# Editing a minibinder against alpha-amylase type B isozyme

The target is alpha-amylase type B isozyme from Mesangiospermae.

Target sequence: MWPFPSDRVMQGYAYILTHPGTPCIFYDHFFDWGLKEEIDRLVSIRTRQGIHSESKLQIIEADADLYLAEIDSKVIVKLGPRYDVGHLIPGGFKVVAHGKDYAVWEKI

Starting binder: QDFKIILNPNAPKDPKNWPPSFLSFLAKLVTVGGKVKIIDEDTGKEVELTVLKKNKDGSYRIKLDDGKEEEELTVPAN

Predicted structure:
Amino acid sequence: MWPFPSDRVMQGYAYILTHPGTPCIFYDHFFDWGLKEEIDRLVSIRTRQGIHSESKLQIIEADADLYLAEIDSKVIVKLGPRYDVGHLIPGGFKVVAHGKDYAVWEKI
Amino acid sequence: QDFKIILNPNAPKDPKNWPPSFLSFLAKLVTVGGKVKIIDEDTGKEVELTVLKKNKDGSYRIKLDDGKEEEELTVPAN
């Protein structure tokens, strides 16, 4: 579950904070690794959109360089290095978080 | 919503030494009356944070309970 490689920690958080289940959040990621703002933003999205352990997951795309999923018809998460994914995003979503190899949209 | 908050071994052991911004982050995870458990990775000891009230200025009144002592305090919005 948890150790992600250090260069993929935020992809890990983007996954767990948007997906069903119970996320784990570590103190040292917050302060020692400088990830506080990114983690806080993802937590705010999860909380605001009401994503929870029994939320419904729909995978849009799953390839070696792209994972794209929609949760509860409220949030879309992108993981991976593929850049040009905008054409895959349904209308009515706006980007609300992004970082290295991840992005999150929420329904307007 | 349920979150698991893990203290790594090098994190401050005494909740009194936790940064206010960490306490503010924890308070945002739940609604008023909600509880957050913080677990020491090495010892398995738990601290429970309860959000007692959200003030109009955005600050929180919280209670910290480590199983032996309770402490109430006010923490900033962020």

Every structure and outcome described here is computed, and none has been measured.

## 1. Phe25→Leu + Lys28→Pro

Editing the binder's first helix with Phe25→Leu + Lys28→Pro is expected to leave affinity about unchanged, so the starting design remains the baseline. Leucine still meets the target's Ile25, Phe30 and Val43 but no longer reaches Asp40. Proline trades a salt bridge with target Asp40 for contact with Thr47, and binder Phe3 loses some packing. These contacts don't explain why the losses are tolerated.

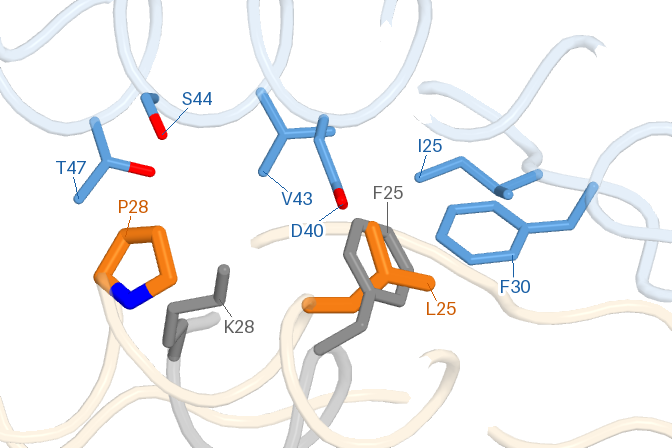
Phe25→Leu + Lys28→Pro near target Ile25, Phe30, Asp40, Val43 and Thr47, with old side chains gray, new ones orange and target residues blue. Each close-up shows one of several predicted models, with close polar atoms joined by dashes; the discussion ignores those that don't recur across predictions.

## 2. Ile6→Gln + Phe22→Leu

Ile6→Gln + Phe22→Leu is expected to reduce affinity sharply. In the baseline, Ile6 pairs its backbone with the target's Ile25 and Tyr27 and lies against Phe26, while binder Phe22 meets target Tyr27 and Phe31. The variant cannot be placed reliably on the target. Poorer hydrophobic packing at either position is a plausible cause.

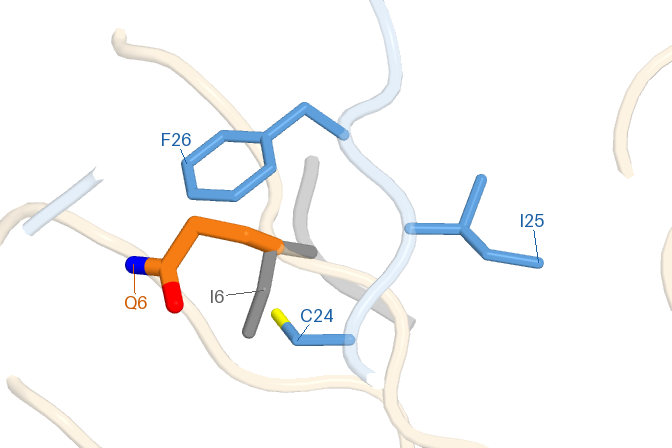
Ile6→Gln beside target Cys24, Ile25 and Phe26.

## 3. Ile5→Tyr + Leu7→Phe

With Ile5→Tyr + Leu7→Phe, a large reduction in affinity is expected. The original residues, both in the binder's first strand, rest against target Ile25 and Tyr27 respectively. No dependable bound arrangement emerges for the variant, so it is only a guess that the larger rings crowd this region.

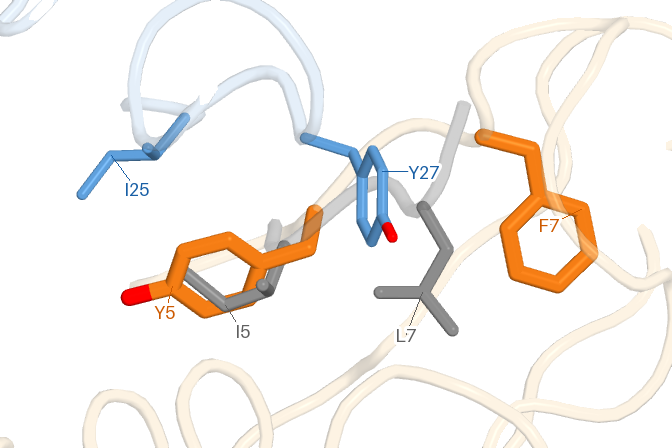
Ile5→Tyr + Leu7→Phe with target Ile25 and Tyr27.

## 4. Phe3→Trp + Ser21→Glu + Glu48→Thr

Phe3→Trp + Ser21→Glu + Glu48→Thr is expected to enhance affinity and becomes the baseline. Tryptophan meets the same target residues as phenylalanine (Leu17, Pro23, Ile25, Val43 and Arg46) and may fill the space between them better. Nearby, binder Gln1 gains hydrogen bonds to target Arg46 and the backbones of Gly21 and Ser53.

On the helix, Ser21 only grazes target Phe31 and Lys36, whereas glutamate lies against the ring and forms a salt bridge with the lysine. Position 48 has no consistent target contact before or after. The first two edits look the likelier contributors, but neither is isolated.

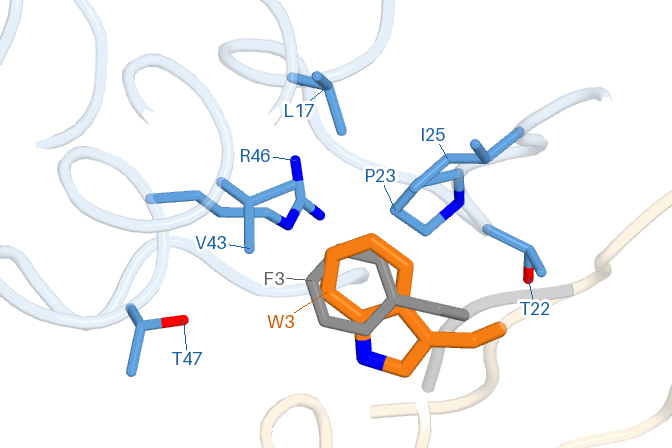
Phe3→Trp among target Leu17, Pro23, Ile25, Val43 and Arg46.

## 5. Asn8→Gly

On its own, Asn8→Gly is expected to enhance affinity, and it is carried forward. In the loop after the first strand, asparagine leans on target Asp28 and hydrogen-bonds to its backbone. Glycine bonds to Asp28 through its own backbone, while binder Pro19 loses contact with target Phe31. Glycine's wider range of backbone angles may let the loop turn with less strain.

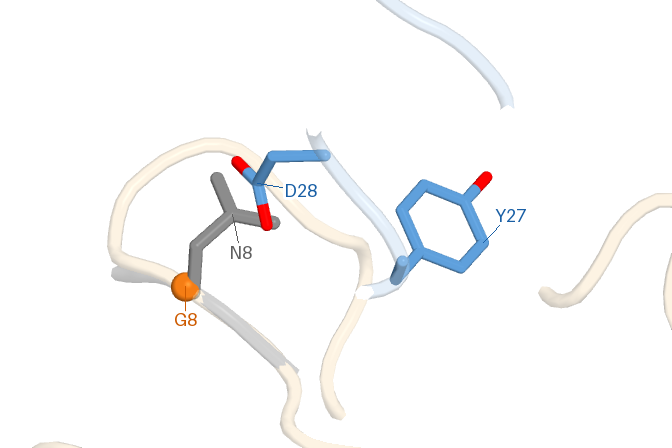
Asn8→Gly next to target Tyr27 and Asp28.

## 6. Ile6→Asn + Glu41→Leu

Ile6→Asn + Glu41→Leu is expected to reduce affinity and is set aside. Asparagine keeps the backbone pairing and the contact with target Phe26 but gives up Cys24. In a binder loop, Leu41 settles against target Phe26, which glutamate hardly reaches. Among other shifts, binder Gly8 loses its bond to target Asp28. The added packing may not make up for a polar residue on the paired strand.

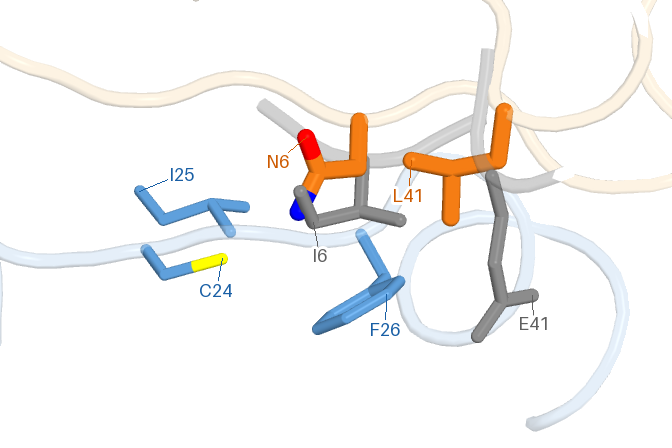
Ile6→Asn + Glu41→Leu by target Cys24, Ile25 and Phe26.

## 7. Leu29→Asp

The helix edit Leu29→Asp is expected to reduce affinity greatly. Leucine only brushes target Val43. Aspartate makes more contact, meeting Val43, Ser44 and Thr47 and hydrogen-bonding to Ser44, but it puts a negative charge near target Asp40. Binder Gln1 also loses its bonds to target Gly21 and Arg46. Repulsion and the cost of stripping water from a carboxylate probably outweigh the gains, which include a salt bridge from binder Asp2 to target Arg46.

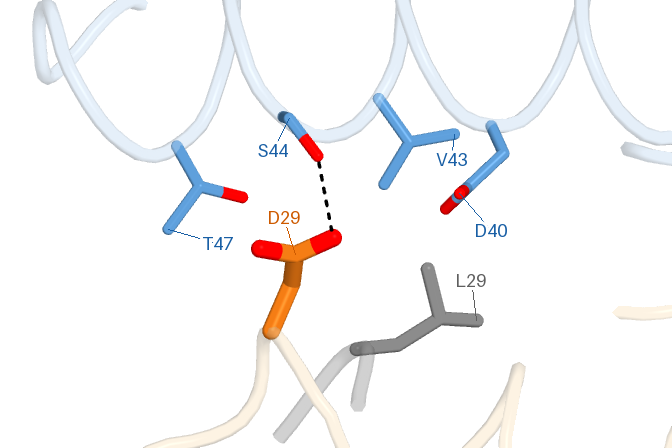
Leu29→Asp near target Asp40, Val43, Ser44 and Thr47, with the old binder overlaid on the new pose.

## 8. Lys28→Arg

Lys28→Arg makes no appreciable difference to expected affinity, and the baseline keeps lysine. Both side chains form a salt bridge with target Asp40, so they appear interchangeable here.

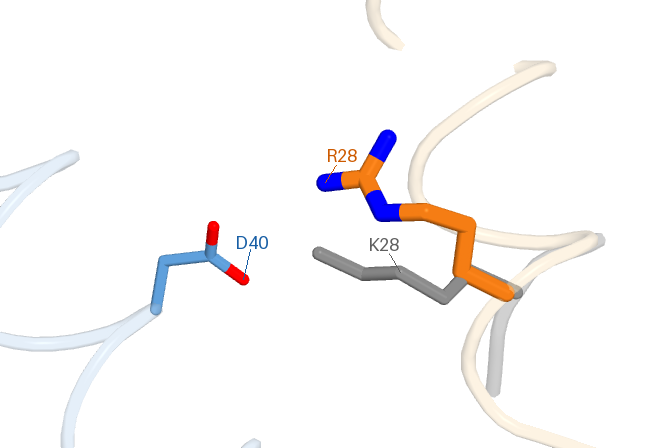
Lys28→Arg with target Asp40.

## 9. Gly8→Pro + Glu21→Ser + Glu70→Thr

Together, Gly8→Pro + Glu21→Ser + Glu70→Thr are expected to reduce affinity severely. Proline touches target Tyr27 and Asp28, but it has no backbone NH to donate, and the hydrogen bond to Asp28 disappears. Serine gives up the salt bridge to target Lys36 and most of the contact with Phe31. Position 70 stays off the interface, so a stiffer loop, the missing charge pair or both probably account for the result.

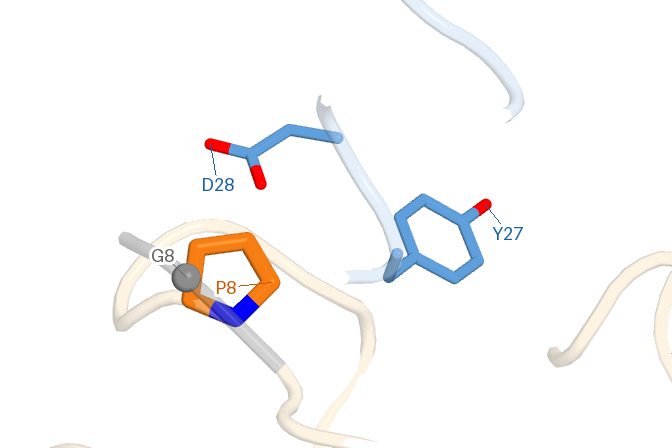
Gly8→Pro beside target Tyr27 and Asp28.

## 10. Asp2→Glu + Lys28→Arg

For Asp2→Glu + Lys28→Arg, reduced affinity is expected. Either acid at position 2 only skims target Thr22 and Pro23, and arginine keeps the bridge to target Asp40. Since Lys28→Arg alone is neutral, suspicion falls on Asp2→Glu, though its own contacts offer no explanation. Farther away, binder Gly8 loses its bond to target Asp28.

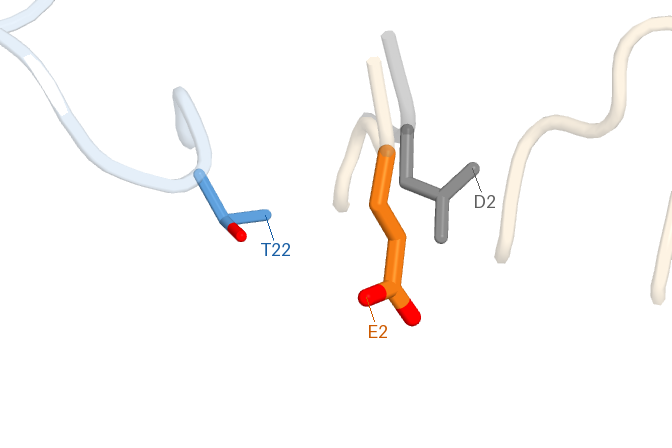
Asp2→Glu near target Thr22.

## 11. Ile5→Thr

Ile5→Thr is expected to reduce affinity by a wide margin. Isoleucine sits against target Ile25, whereas the smaller, more polar threonine makes only glancing contact with Ile25 and Tyr27. Binder Gln1 also lets go of target Gly21, Pro23 and Arg46, which suggests that hydrophobic packing here helps seat the whole strand.

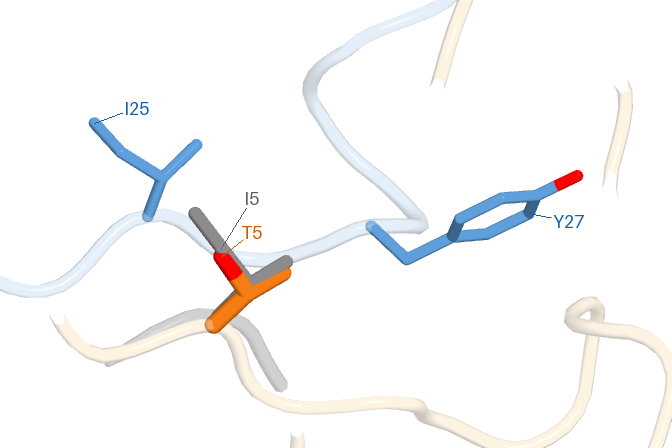
Ile5→Thr with target Ile25 and Tyr27.

## 12. Pro9→Leu + Phe22→Leu

Pro9→Leu + Phe22→Leu brings a steep reduction in expected affinity. Position 9 remains at the fringe of target Asp28, and Leu22 still meets target Tyr27 and Phe31. Binder Gly8, however, loses its bond to Asp28. Removing proline may loosen the loop, and leucine may match the target's two rings less well than phenylalanine. The variant cannot separate these effects.

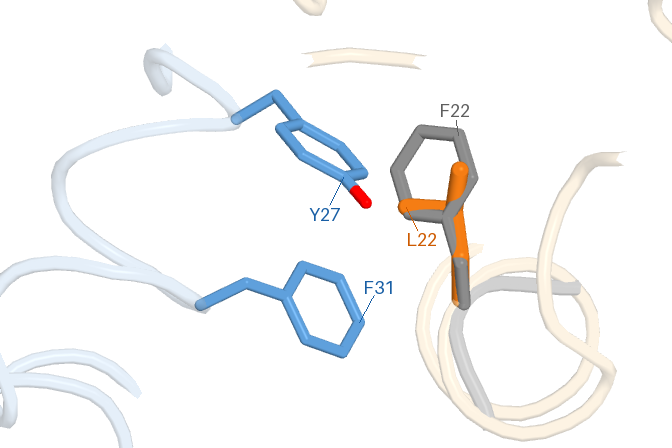
Phe22→Leu by target Tyr27 and Phe31.

## 13. Trp3→Val

The single edit Trp3→Val is expected to reduce affinity strongly. Valine retains target Pro23 and Ile25 but falls short of Leu17, Val43 and Arg46, and binder Gln1 loses its hold on target Gly21, Pro23 and Arg46. This site seems to need a large side chain to span it.

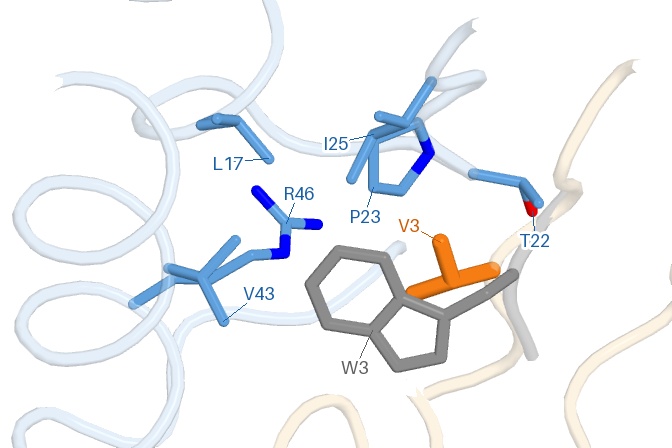
Trp3→Val among target Leu17, Pro23, Ile25, Val43 and Arg46.

## 14. Lys4→Ile + Pro19→Ser

Lys4→Ile + Pro19→Ser is expected to enhance affinity, and both edits join the baseline. Like lysine, isoleucine contacts target Thr22 and Cys24 and pairs its backbone with Pro23 and Ile25. Serine drops proline's contact with target Tyr27, and the bridge from binder Lys28 to target Asp40 disappears. The contacts therefore don't explain the gain, though a beta-branched isoleucine may stabilize the strand.

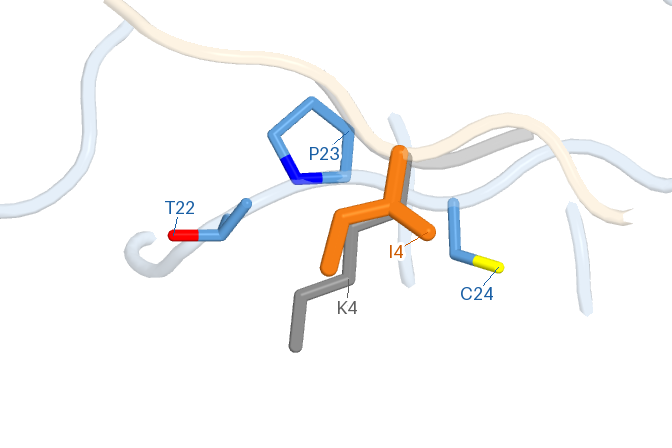
Lys4→Ile alongside target Thr22, Pro23 and Cys24.

## 15. Asn10→His + Glu21→Pro + Phe22→Tyr

Combining Asn10→His + Glu21→Pro + Phe22→Tyr is expected to reduce affinity drastically. Histidine preserves a backbone hydrogen bond to target Asp28. Proline loses target Phe31 and the Lys36 salt bridge, while tyrosine keeps target Tyr27 but also loses Phe31. Binder Phe25 parts from target Ile25 too, pointing to a poorly seated helix as the likely cause.

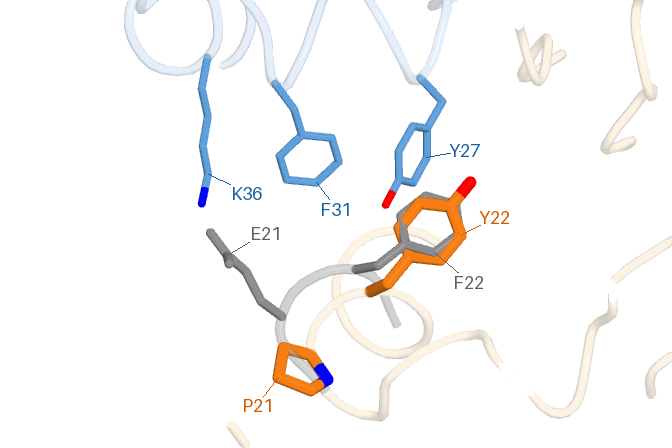
Glu21→Pro + Phe22→Tyr near target Tyr27, Phe31 and Lys36.

## 16. Ala11→Asn + Glu41→Asn

With the loop edits Ala11→Asn + Glu41→Asn, expected affinity is reduced. Asn11 keeps alanine's contact with target Tyr27 and adds a hydrogen bond to Asp28, but binder Gly8 and Asn10 lose their backbone bonds to that residue. Position 41 stays peripheral, and binder Lys28 regains its bridge to target Asp40. Asn11 may be competing with its own loop for Asp28.

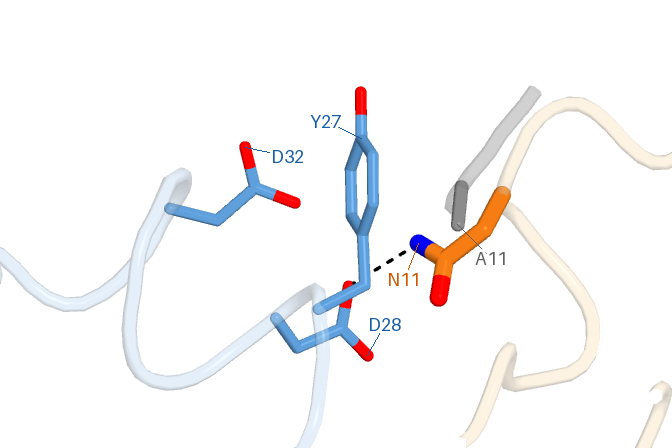
Ala11→Asn with target Tyr27, Asp28 and Asp32.

## 17. Pro12→Leu + Phe25→Trp

Pro12→Leu + Phe25→Trp is expected to reduce affinity, so the baseline stands. Leucine loses proline's contact with target Tyr27, and the backbone bonds from binder Gly8 and Asn10 to target Asp28 go as well. Tryptophan keeps target Ile25 and Phe30 and reaches Phe31, which binder Glu21 no longer touches. A disturbed loop or crowding along the helix could be responsible.

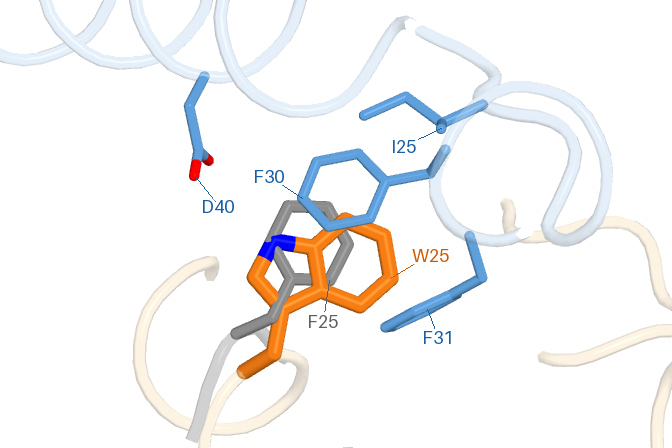
Phe25→Trp near target Ile25, Phe30, Phe31 and Asp40.

## The resulting design and what the target wants

Variant 14 is the best overall, carrying Phe3→Trp + Lys4→Ile + Asn8→Gly + Pro19→Ser + Ser21→Glu + Glu48→Thr. These edits are expected to enhance affinity greatly over the start, and the interface is predicted with confidence.

Final binder: QDWIIILGPNAPKDPKNWSPEFLSFLAKLVTVGGKVKIIDEDTGKEVTLTVLKKNKDGSYRIKLDDGKEEEELTVPAN

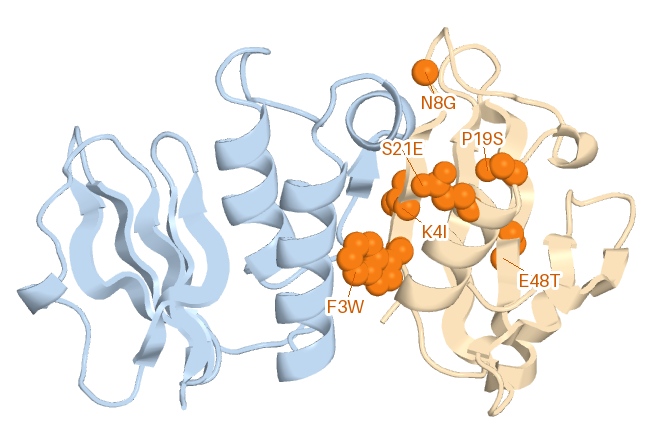
The final complex, with the target pale blue, the binder pale orange and side chains that differ from the start as orange spheres.

The predictions favor a hydrophobic binder strand whose backbone pairs with the target from Pro23 to Tyr27. It has a large aromatic at position 3 and branched aliphatic residues at 4 to 7, with Gln1 hydrogen-bonding just ahead of it. In the following loop, they favor Gly8, backbone bonds to target Asp28, and Ala11 and Pro12 against target Tyr27.

On the binder helix, the favored design sets Glu21 against target Lys36, Phe22 against Tyr27 and Phe31, and hydrophobic residues at 25 and 29 against Ile25, Phe30 and Val43. Positions 21, 22 and 25 are edited only in combinations, so their preferences are less certain. The salt bridge from binder position 28 appears dispensable.

The predictions disfavor a small residue at binder position 3, a polar one at 5 and probably 6, and an acid at 29 near target Asp40. On less direct evidence, they also argue against proline at 8 or 21 and against replacing Phe22.